A helical minibinder against a YybH family protein

The starting design was a 65-residue minibinder, modelled against a YybH family protein from Alteromonadaceae. Its first helix lay across the target and made most of the contacts, while its second reached a target loop. All structures and binding outcomes described here were computed, and none was checked by experiment.

Target sequence: MRVFQFFSIVFLLYTSSIMADDAQTEESQIVELESKWSVMFSQRDLDGVMALMANKSVLIMPGVAPIEDIEGIRRATKAMMEGEEQVSWKSDFAHISSSGDMAYDYGAATTILADGSTLQGYYLVVWVKENGQWKVAADMFN

Starting binder sequence: MTEDERIIEREAKEIKYWARIGSKVLGVPPTEQLRVDAELAQRKYPGLAEGIERAYEILLEEARR

Backbone model:
């Protein structure tokens, strides 16, 4: 009786610790993905950026209706990359859902215009897992 | 320049930036994008329309250079 009860408690503690470590690691992966995304964007690596997009993704940016088609998202991404502006961002916070299949993160973005002045904005990204990989399901920024 | 003028100019730069991006997404000139937005903004948010009109003026000045 006591040996069975003790074994069950140890098993629960062990599995909880493993699951907690995995969640913390995946939050770090989201932060790293945002950093990689920012670097690929600055390098005008359009294909690299588009590879982060989920099969079903939406882009929400100022001045247009939500862009829900992959070719529209590609056009918007290309237009932002090709400007004289320099855009950079980093994640300030990431959270993984309790089921481990969704995440969100947010952060600040800085755009340096050709005249050297700056624009400050914020983003919110929602991530989903597709085949074990985090992909962007929604990207909203200003 | 006054503080209000500095705020309007910064807002106009941001609006112009997004109008250029939206122009490429939609396949229309940036000045057309801003014109439509200004008409909508004047009905709902008149203060926003001022920033849009300033962005439009800037784009026209740049086009003449």

On the first helix, binder Trp18 and Ile21 lay against a hydrophobic patch that included target Met61 and Met80, with binder Val25 nearby against target Ile67 and Ala76. Binder Lys13 formed a salt bridge with target Asp115. Every change below was made in the binder, and each mutant was compared with the reference, meaning the best design up to that point.

Y17T replaced a first-helix tyrosine that rested against target Glu85, Thr111 and Leu119. Predicted binding was reduced, and the model could not place the mutant reliably. Threonine keeps a hydroxyl but is probably too short to cover the surface spanned by the ring.

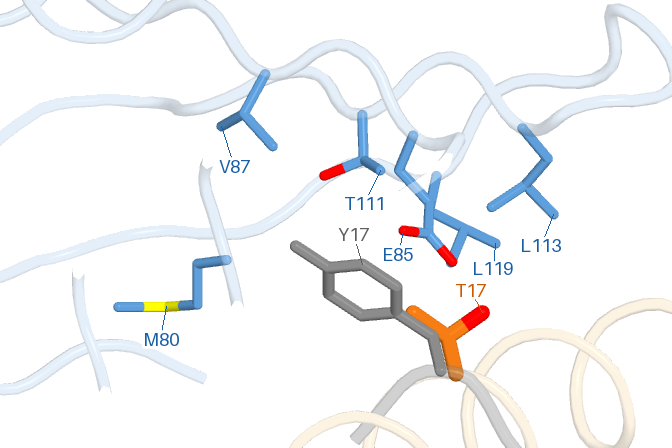
Y17T near target Glu85, Thr111 and Leu119, with the old side chain in gray, the new one in orange and target residues in blue. In every panel, a dashed line is a polar contact in that particular model; the discussion ignores those that don't recur across predictions.

R10K altered a first-helix arginine that only grazed target Leu119. Predicted binding was essentially unchanged. The lysine brushed target Thr118 and Leu119, so either positive side chain seemed to suit this peripheral position.

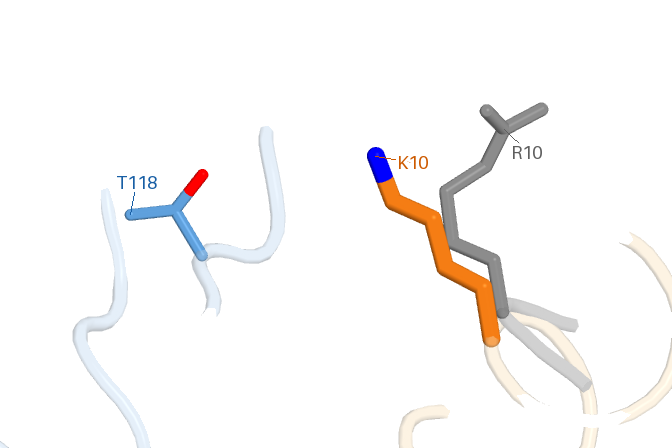
R10K beside target Thr118.

Q33L removed a second-helix glutamine that hydrogen-bonded to the backbone of target Gly63. By the model, the mutant was about as likely to bind as the reference. Leucine made no lasting contact with the target, which suggested that the glutamine's bond contributed little.

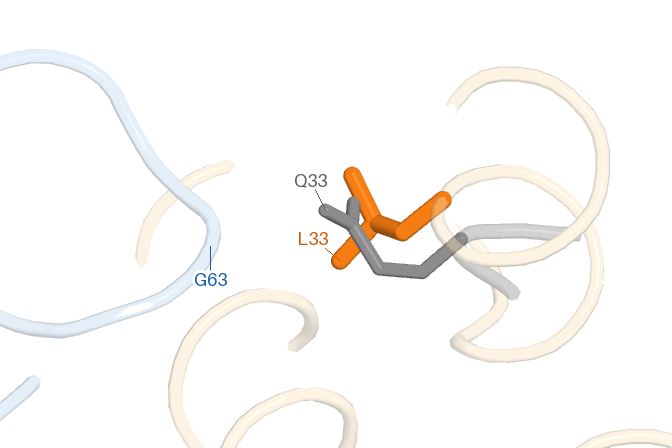
Q33L beside target Gly63.

Y17Q put glutamine in place of the tyrosine lying on target Glu85, Thr111 and Leu119. This mutant was less likely to bind, by the model, and had no dependable bound arrangement. A longer polar side chain apparently could not stand in for the flat aromatic surface either.

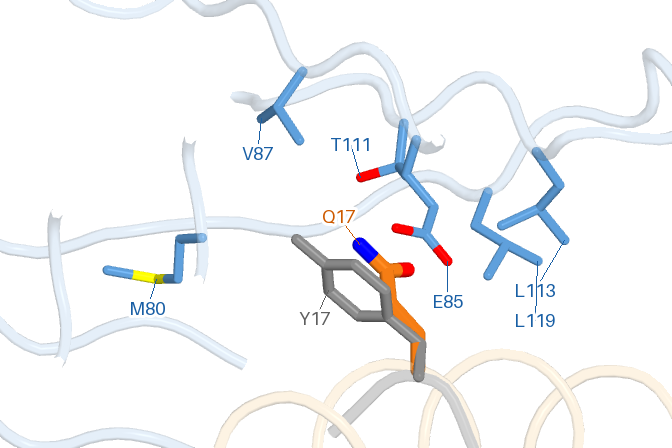
Y17Q near target Glu85, Thr111 and Leu119.

R10H+E14D+K24R changed three first-helix residues: Arg10 skimmed target Leu119, Glu14 lay against it, and Lys24 rested on target Ala79. Predicted binding was reduced. The placement of the binder became uncertain, and the loss could not be assigned to any one change.

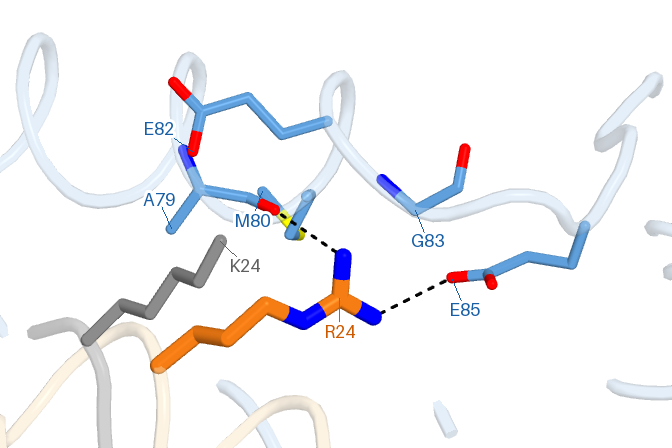
K24R near target Ala79, Glu82 and Glu85.

E14R+L26E+Q33R replaced the glutamate on target Leu119, a leucine on target Val64 at the end of the first helix, and the glutamine bonded to target Gly63. Predicted binding was greatly improved, and this mutant became the reference. Arg14 kept the Leu119 contact and added a hydrogen bond to the backbone of target Gln120. Arg33 both bonded to and lay against Gly63, whereas Glu26 only brushed Gly63 and Val64. Elsewhere, binder Lys13 gained a hydrogen bond to target Ser117, binder Lys24 a salt bridge to target Glu82, and binder Val25 a contact with target Met61. Arginine's reach to backbone carbonyls and the added positive charge may have suited this acidic target, but no change was tested alone.

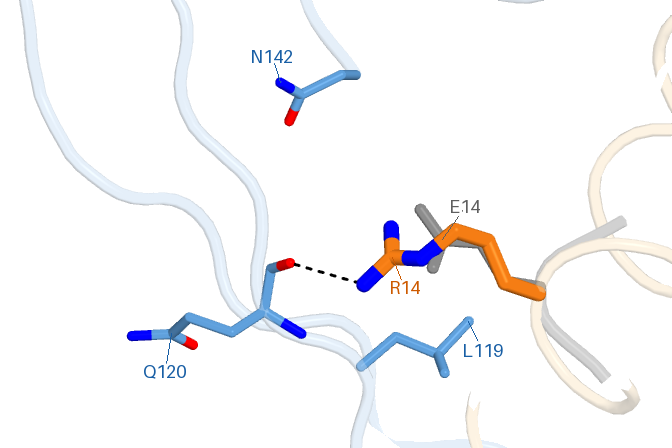
E14R near target Leu119, Gln120 and Asn142.

R20Q+V25A+L40I altered the first-helix arginine paired with target Glu85, the valine on target Met61 and Ala76, and a second-helix leucine that skimmed target Pro62 and Gly63. The mutant was much less likely to bind, by the model, and could not be placed with confidence. Shrinking Val25 may have weakened the hydrophobic packing, though the other changes could equally have been responsible.

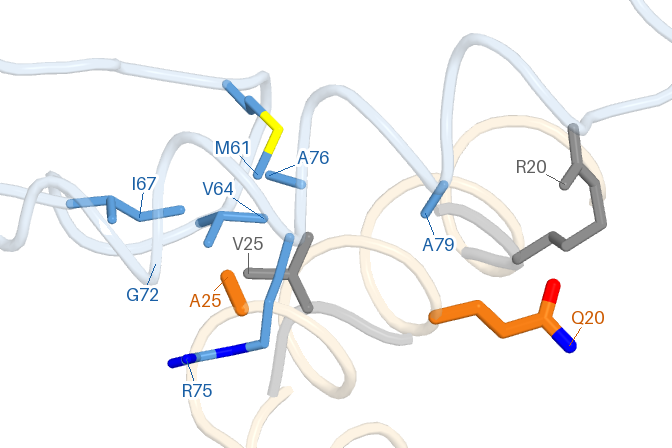
V25A and R20Q, with target Met61, Val64, Ala76 and Ala79.

Y17K introduced a positive charge where the tyrosine met target Glu85, Thr111 and Leu119. Predicted binding was sharply reduced. Lysine lay against Glu85 and hydrogen-bonded to Thr111 but did not retain the Leu119 contact. As with threonine and glutamine, the missing ring was the likely cause, and a new polar bond did not compensate.

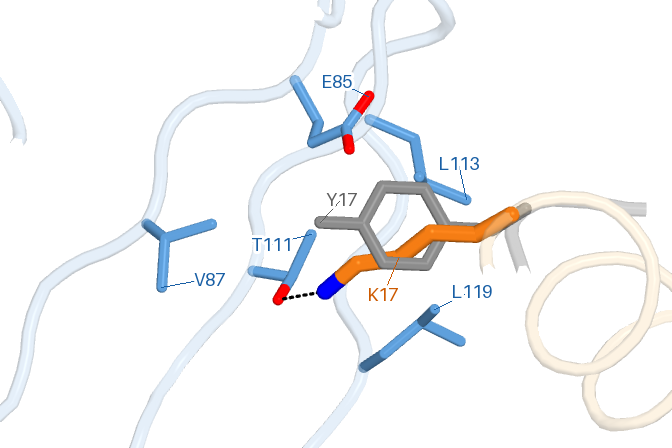
Y17K near target Glu85, Thr111 and Leu119.

D37Y replaced a second-helix aspartate that made only glancing contact with target Pro62 and Gly63. Predicted binding was improved, and the change was carried into a new reference. The tyrosine lay against both loop residues and hydrogen-bonded to the backbone of Pro62. Binder Val25 also gained contact with target Val64, while binder Ile21 lost target Ala79. A proline and a glycine offer an exposed, shallow surface, which probably suited an aromatic ring better than a short carboxylate.

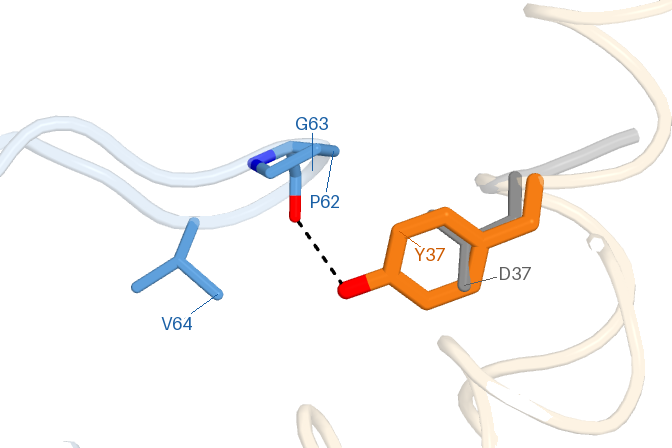
D37Y beside target Pro62, Gly63 and Val64.

R14Q+K24R+E26N changed the arginine contacting target Leu119 and Gln120, the lysine contacting target Ala79 and Glu82, and the glutamate grazing target Val64 and Ala65. By the model, binding became far less likely, and no reliable complex emerged. K24R had now appeared in two mutants with reduced predicted binding, but always with other changes, so its role remained unresolved.

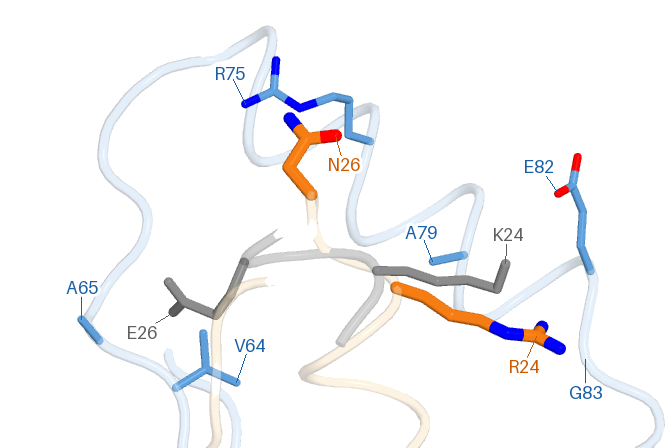
K24R and E26N, with target Val64, Ala65, Ala79 and Glu82.

Y17S+K24E+L40F replaced the tyrosine on target Glu85, Thr111 and Leu119, the lysine paired with target Glu82, and the leucine skimming target Pro62 and Gly63. A large reduction in predicted binding followed. Ser17 retained only a hydrogen bond to Glu85, and Glu24, still on target Ala79, brought a negative charge close to Glu82. Phe40 settled against Pro62 and Gly63, and binder Glu26 against target Val64, but binder Trp18 lost target Met80 and binder Val36 lost Gly63. The missing ring and the charge repulsion were both plausible causes.

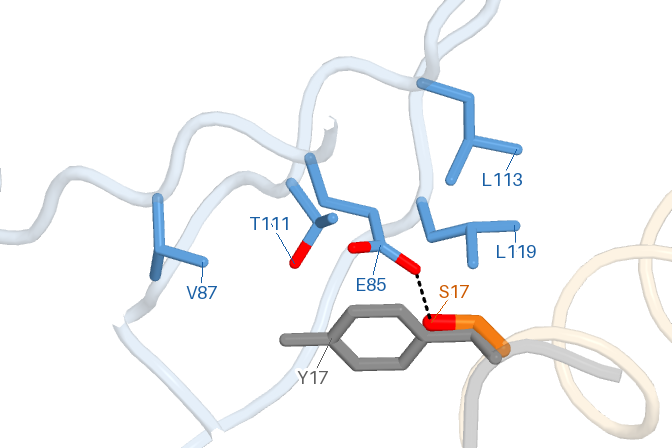
Y17S near target Glu85, Thr111 and Leu119.

R20S shortened the arginine that formed a salt bridge with target Glu85. Predicted binding was greatly reduced. Serine made no persistent target contact, and the neighbouring bridge between binder Lys24 and target Glu82 also disappeared, so the effect may have extended beyond position 20.

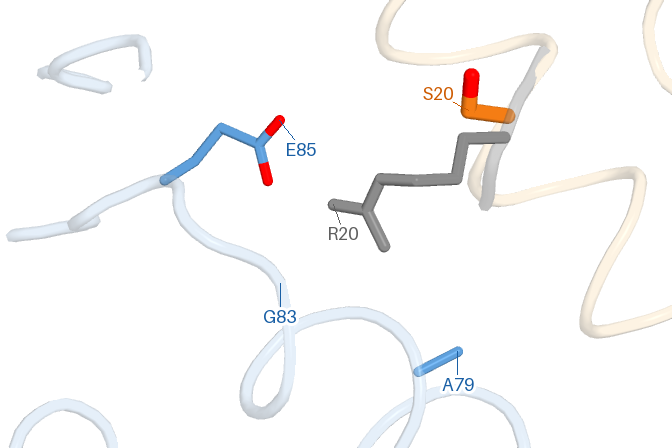
R20S near target Ala79, Gly83 and Glu85.

R20I exchanged the same partner of target Glu85 for a branched hydrophobic residue. The model left predicted binding about unchanged. Isoleucine had no lasting target contact either, so loss of the Glu85 bridge alone could not explain the serine result.

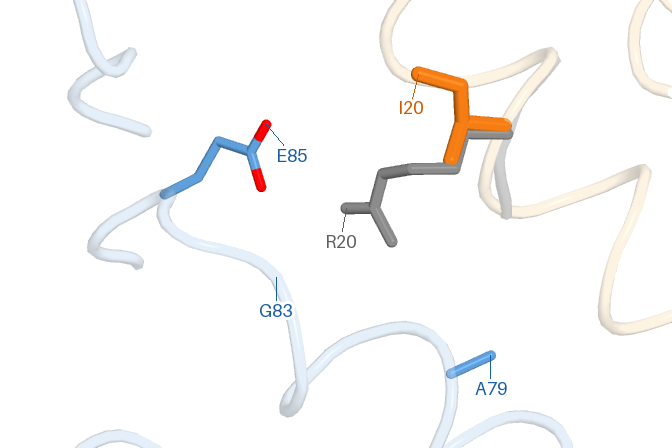
R20I near target Ala79, Gly83 and Glu85.

K24S removed the lysine that lay on target Ala79 and paired with target Glu82. The mutant was far less likely to bind, by the model, which found no dependable placement for it. Serine presumably lacked both the aliphatic length to cover Ala79 and the charge to engage Glu82.

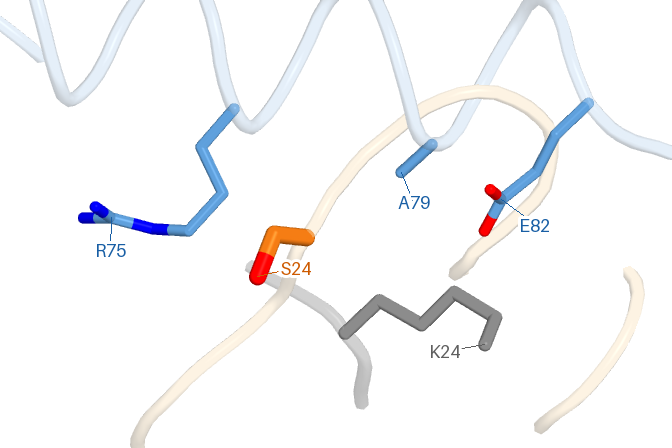
K24S, with the mutant laid onto the reference pose, near target Arg75, Ala79 and Glu82.

E26L restored the original leucine in place of a glutamate that just reached target Val64 and Ala65. Predicted binding was effectively unchanged, and the reference kept Glu26. Leucine lay against Val64 while binder Val25 lost that contact, perhaps an even exchange. This suggested that L26E had contributed little to the earlier triple mutant.

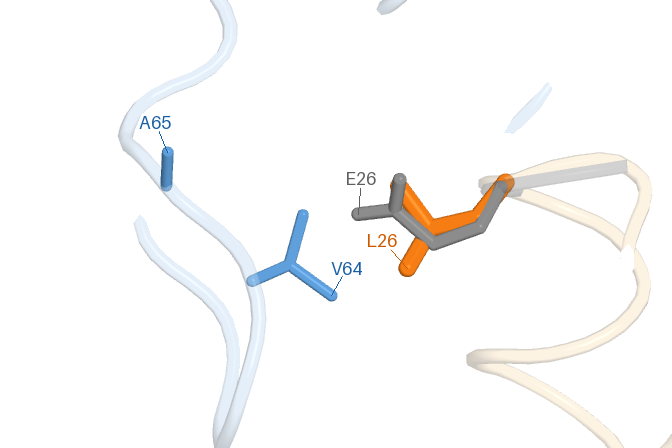
E26L beside target Val64 and Ala65.

R20E reversed the charge of the arginine paired with target Glu85. By the model, the mutant was roughly as likely to bind as the reference. The new glutamate sat close to the like charge of Glu85 without evident penalty, further evidence that the bridge was dispensable.

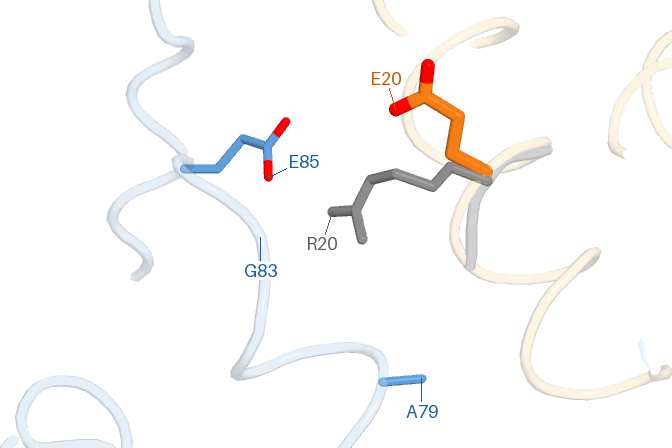
R20E near target Ala79, Gly83 and Glu85.

R14K+R20Q+G22K altered the arginine on target Leu119 and Gln120, the arginine paired with target Glu85, and a first-helix glycine that grazed target Val64. Predicted binding was strongly reduced. Lys14 kept Leu119 but lost the Gln120 bond, and Gln20 hardly reached Glu85. Lys22 lay on Val64 and bonded to the backbone of target Gly63, yet binder Trp18, Lys24 and Val25 lost target Met80, Glu82 and Met61, respectively. A long side chain at position 22 may have disturbed the seating of the helix, although that change was not isolated.

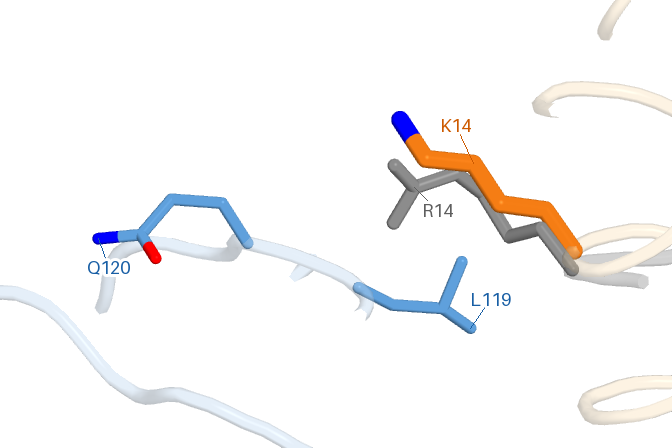
R14K beside target Leu119 and Gln120.

R20P placed proline within the first helix, where arginine had paired with target Glu85. The model rated this mutant much less likely to bind. Proline held no stable target contact and the binder shifted, losing the links from its Lys13 to target Asp115, Arg14 to target Gln120, and Val36 to target Gly63. Proline lacks a backbone amide hydrogen and probably distorted the helix.

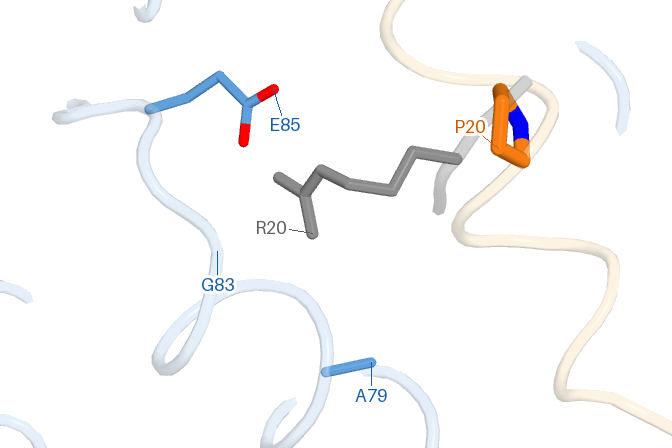
R20P near target Ala79, Gly83 and Glu85.

R20L substituted leucine for the arginine bridging to target Glu85. Predicted binding was reduced by a wide margin, and the binder could not be positioned reliably. The contacts did not explain why leucine fared so differently from isoleucine.

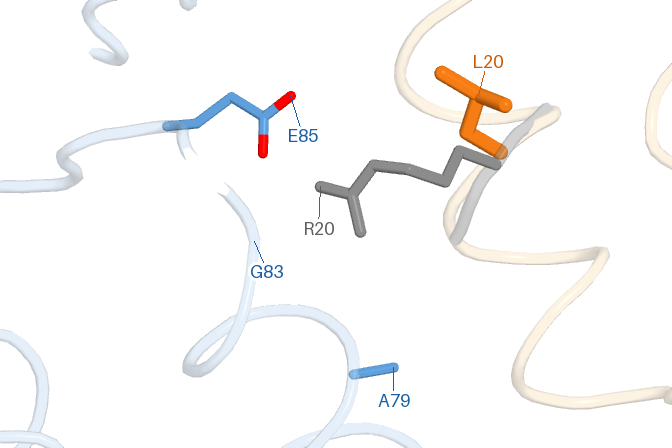
R20L near target Ala79, Gly83 and Glu85.

The best design overall carried E14R+L26E+Q33R+D37Y. Its interface was modelled with confidence, and its predicted binding was greatly improved over that of the starting design.

Final binder sequence: MTEDERIIEREAKRIKYWARIGSKVEGVPPTERLRVYAELAQRKYPGLAEGIERAYEILLEEARR

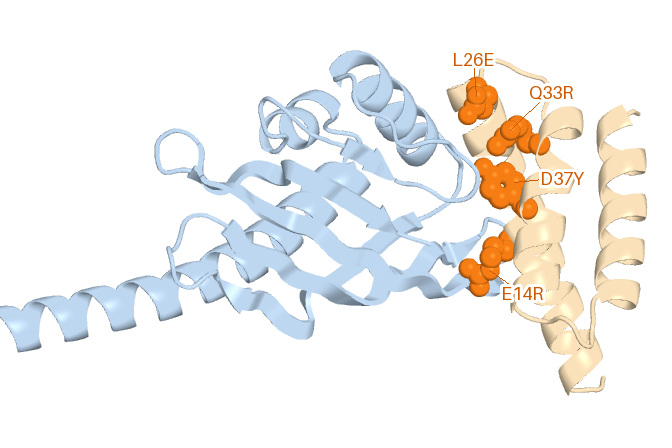
The final complex, with the target in pale blue, the binder in pale orange and side chains differing from the start as orange spheres.

The predictions favored a first helix with an aromatic Tyr17 across target Glu85, Thr111 and Leu119, and a long, positive Lys24 over target Ala79 and Glu82. Binder Trp18, Ile21 and Val25 covered the hydrophobic patch around target Met61 and Met80, and binder Lys13 engaged target Asp115 and Ser117, although none of these four was varied alone. On the second helix, the model preferred tyrosine to aspartate at position 37, against target Pro62 and Gly63. Arginines at binder positions 14 and 33, bonding to the backbone of target Gln120 and Gly63, were favored as part of a combined change. Positions 10 and 26 tolerated the single changes tried, and position 20 accepted arginine, isoleucine or glutamate. The predictions argued against replacing the ring at 17 with a polar or charged side chain, shortening Lys24 to serine, and placing serine, leucine or proline at 20.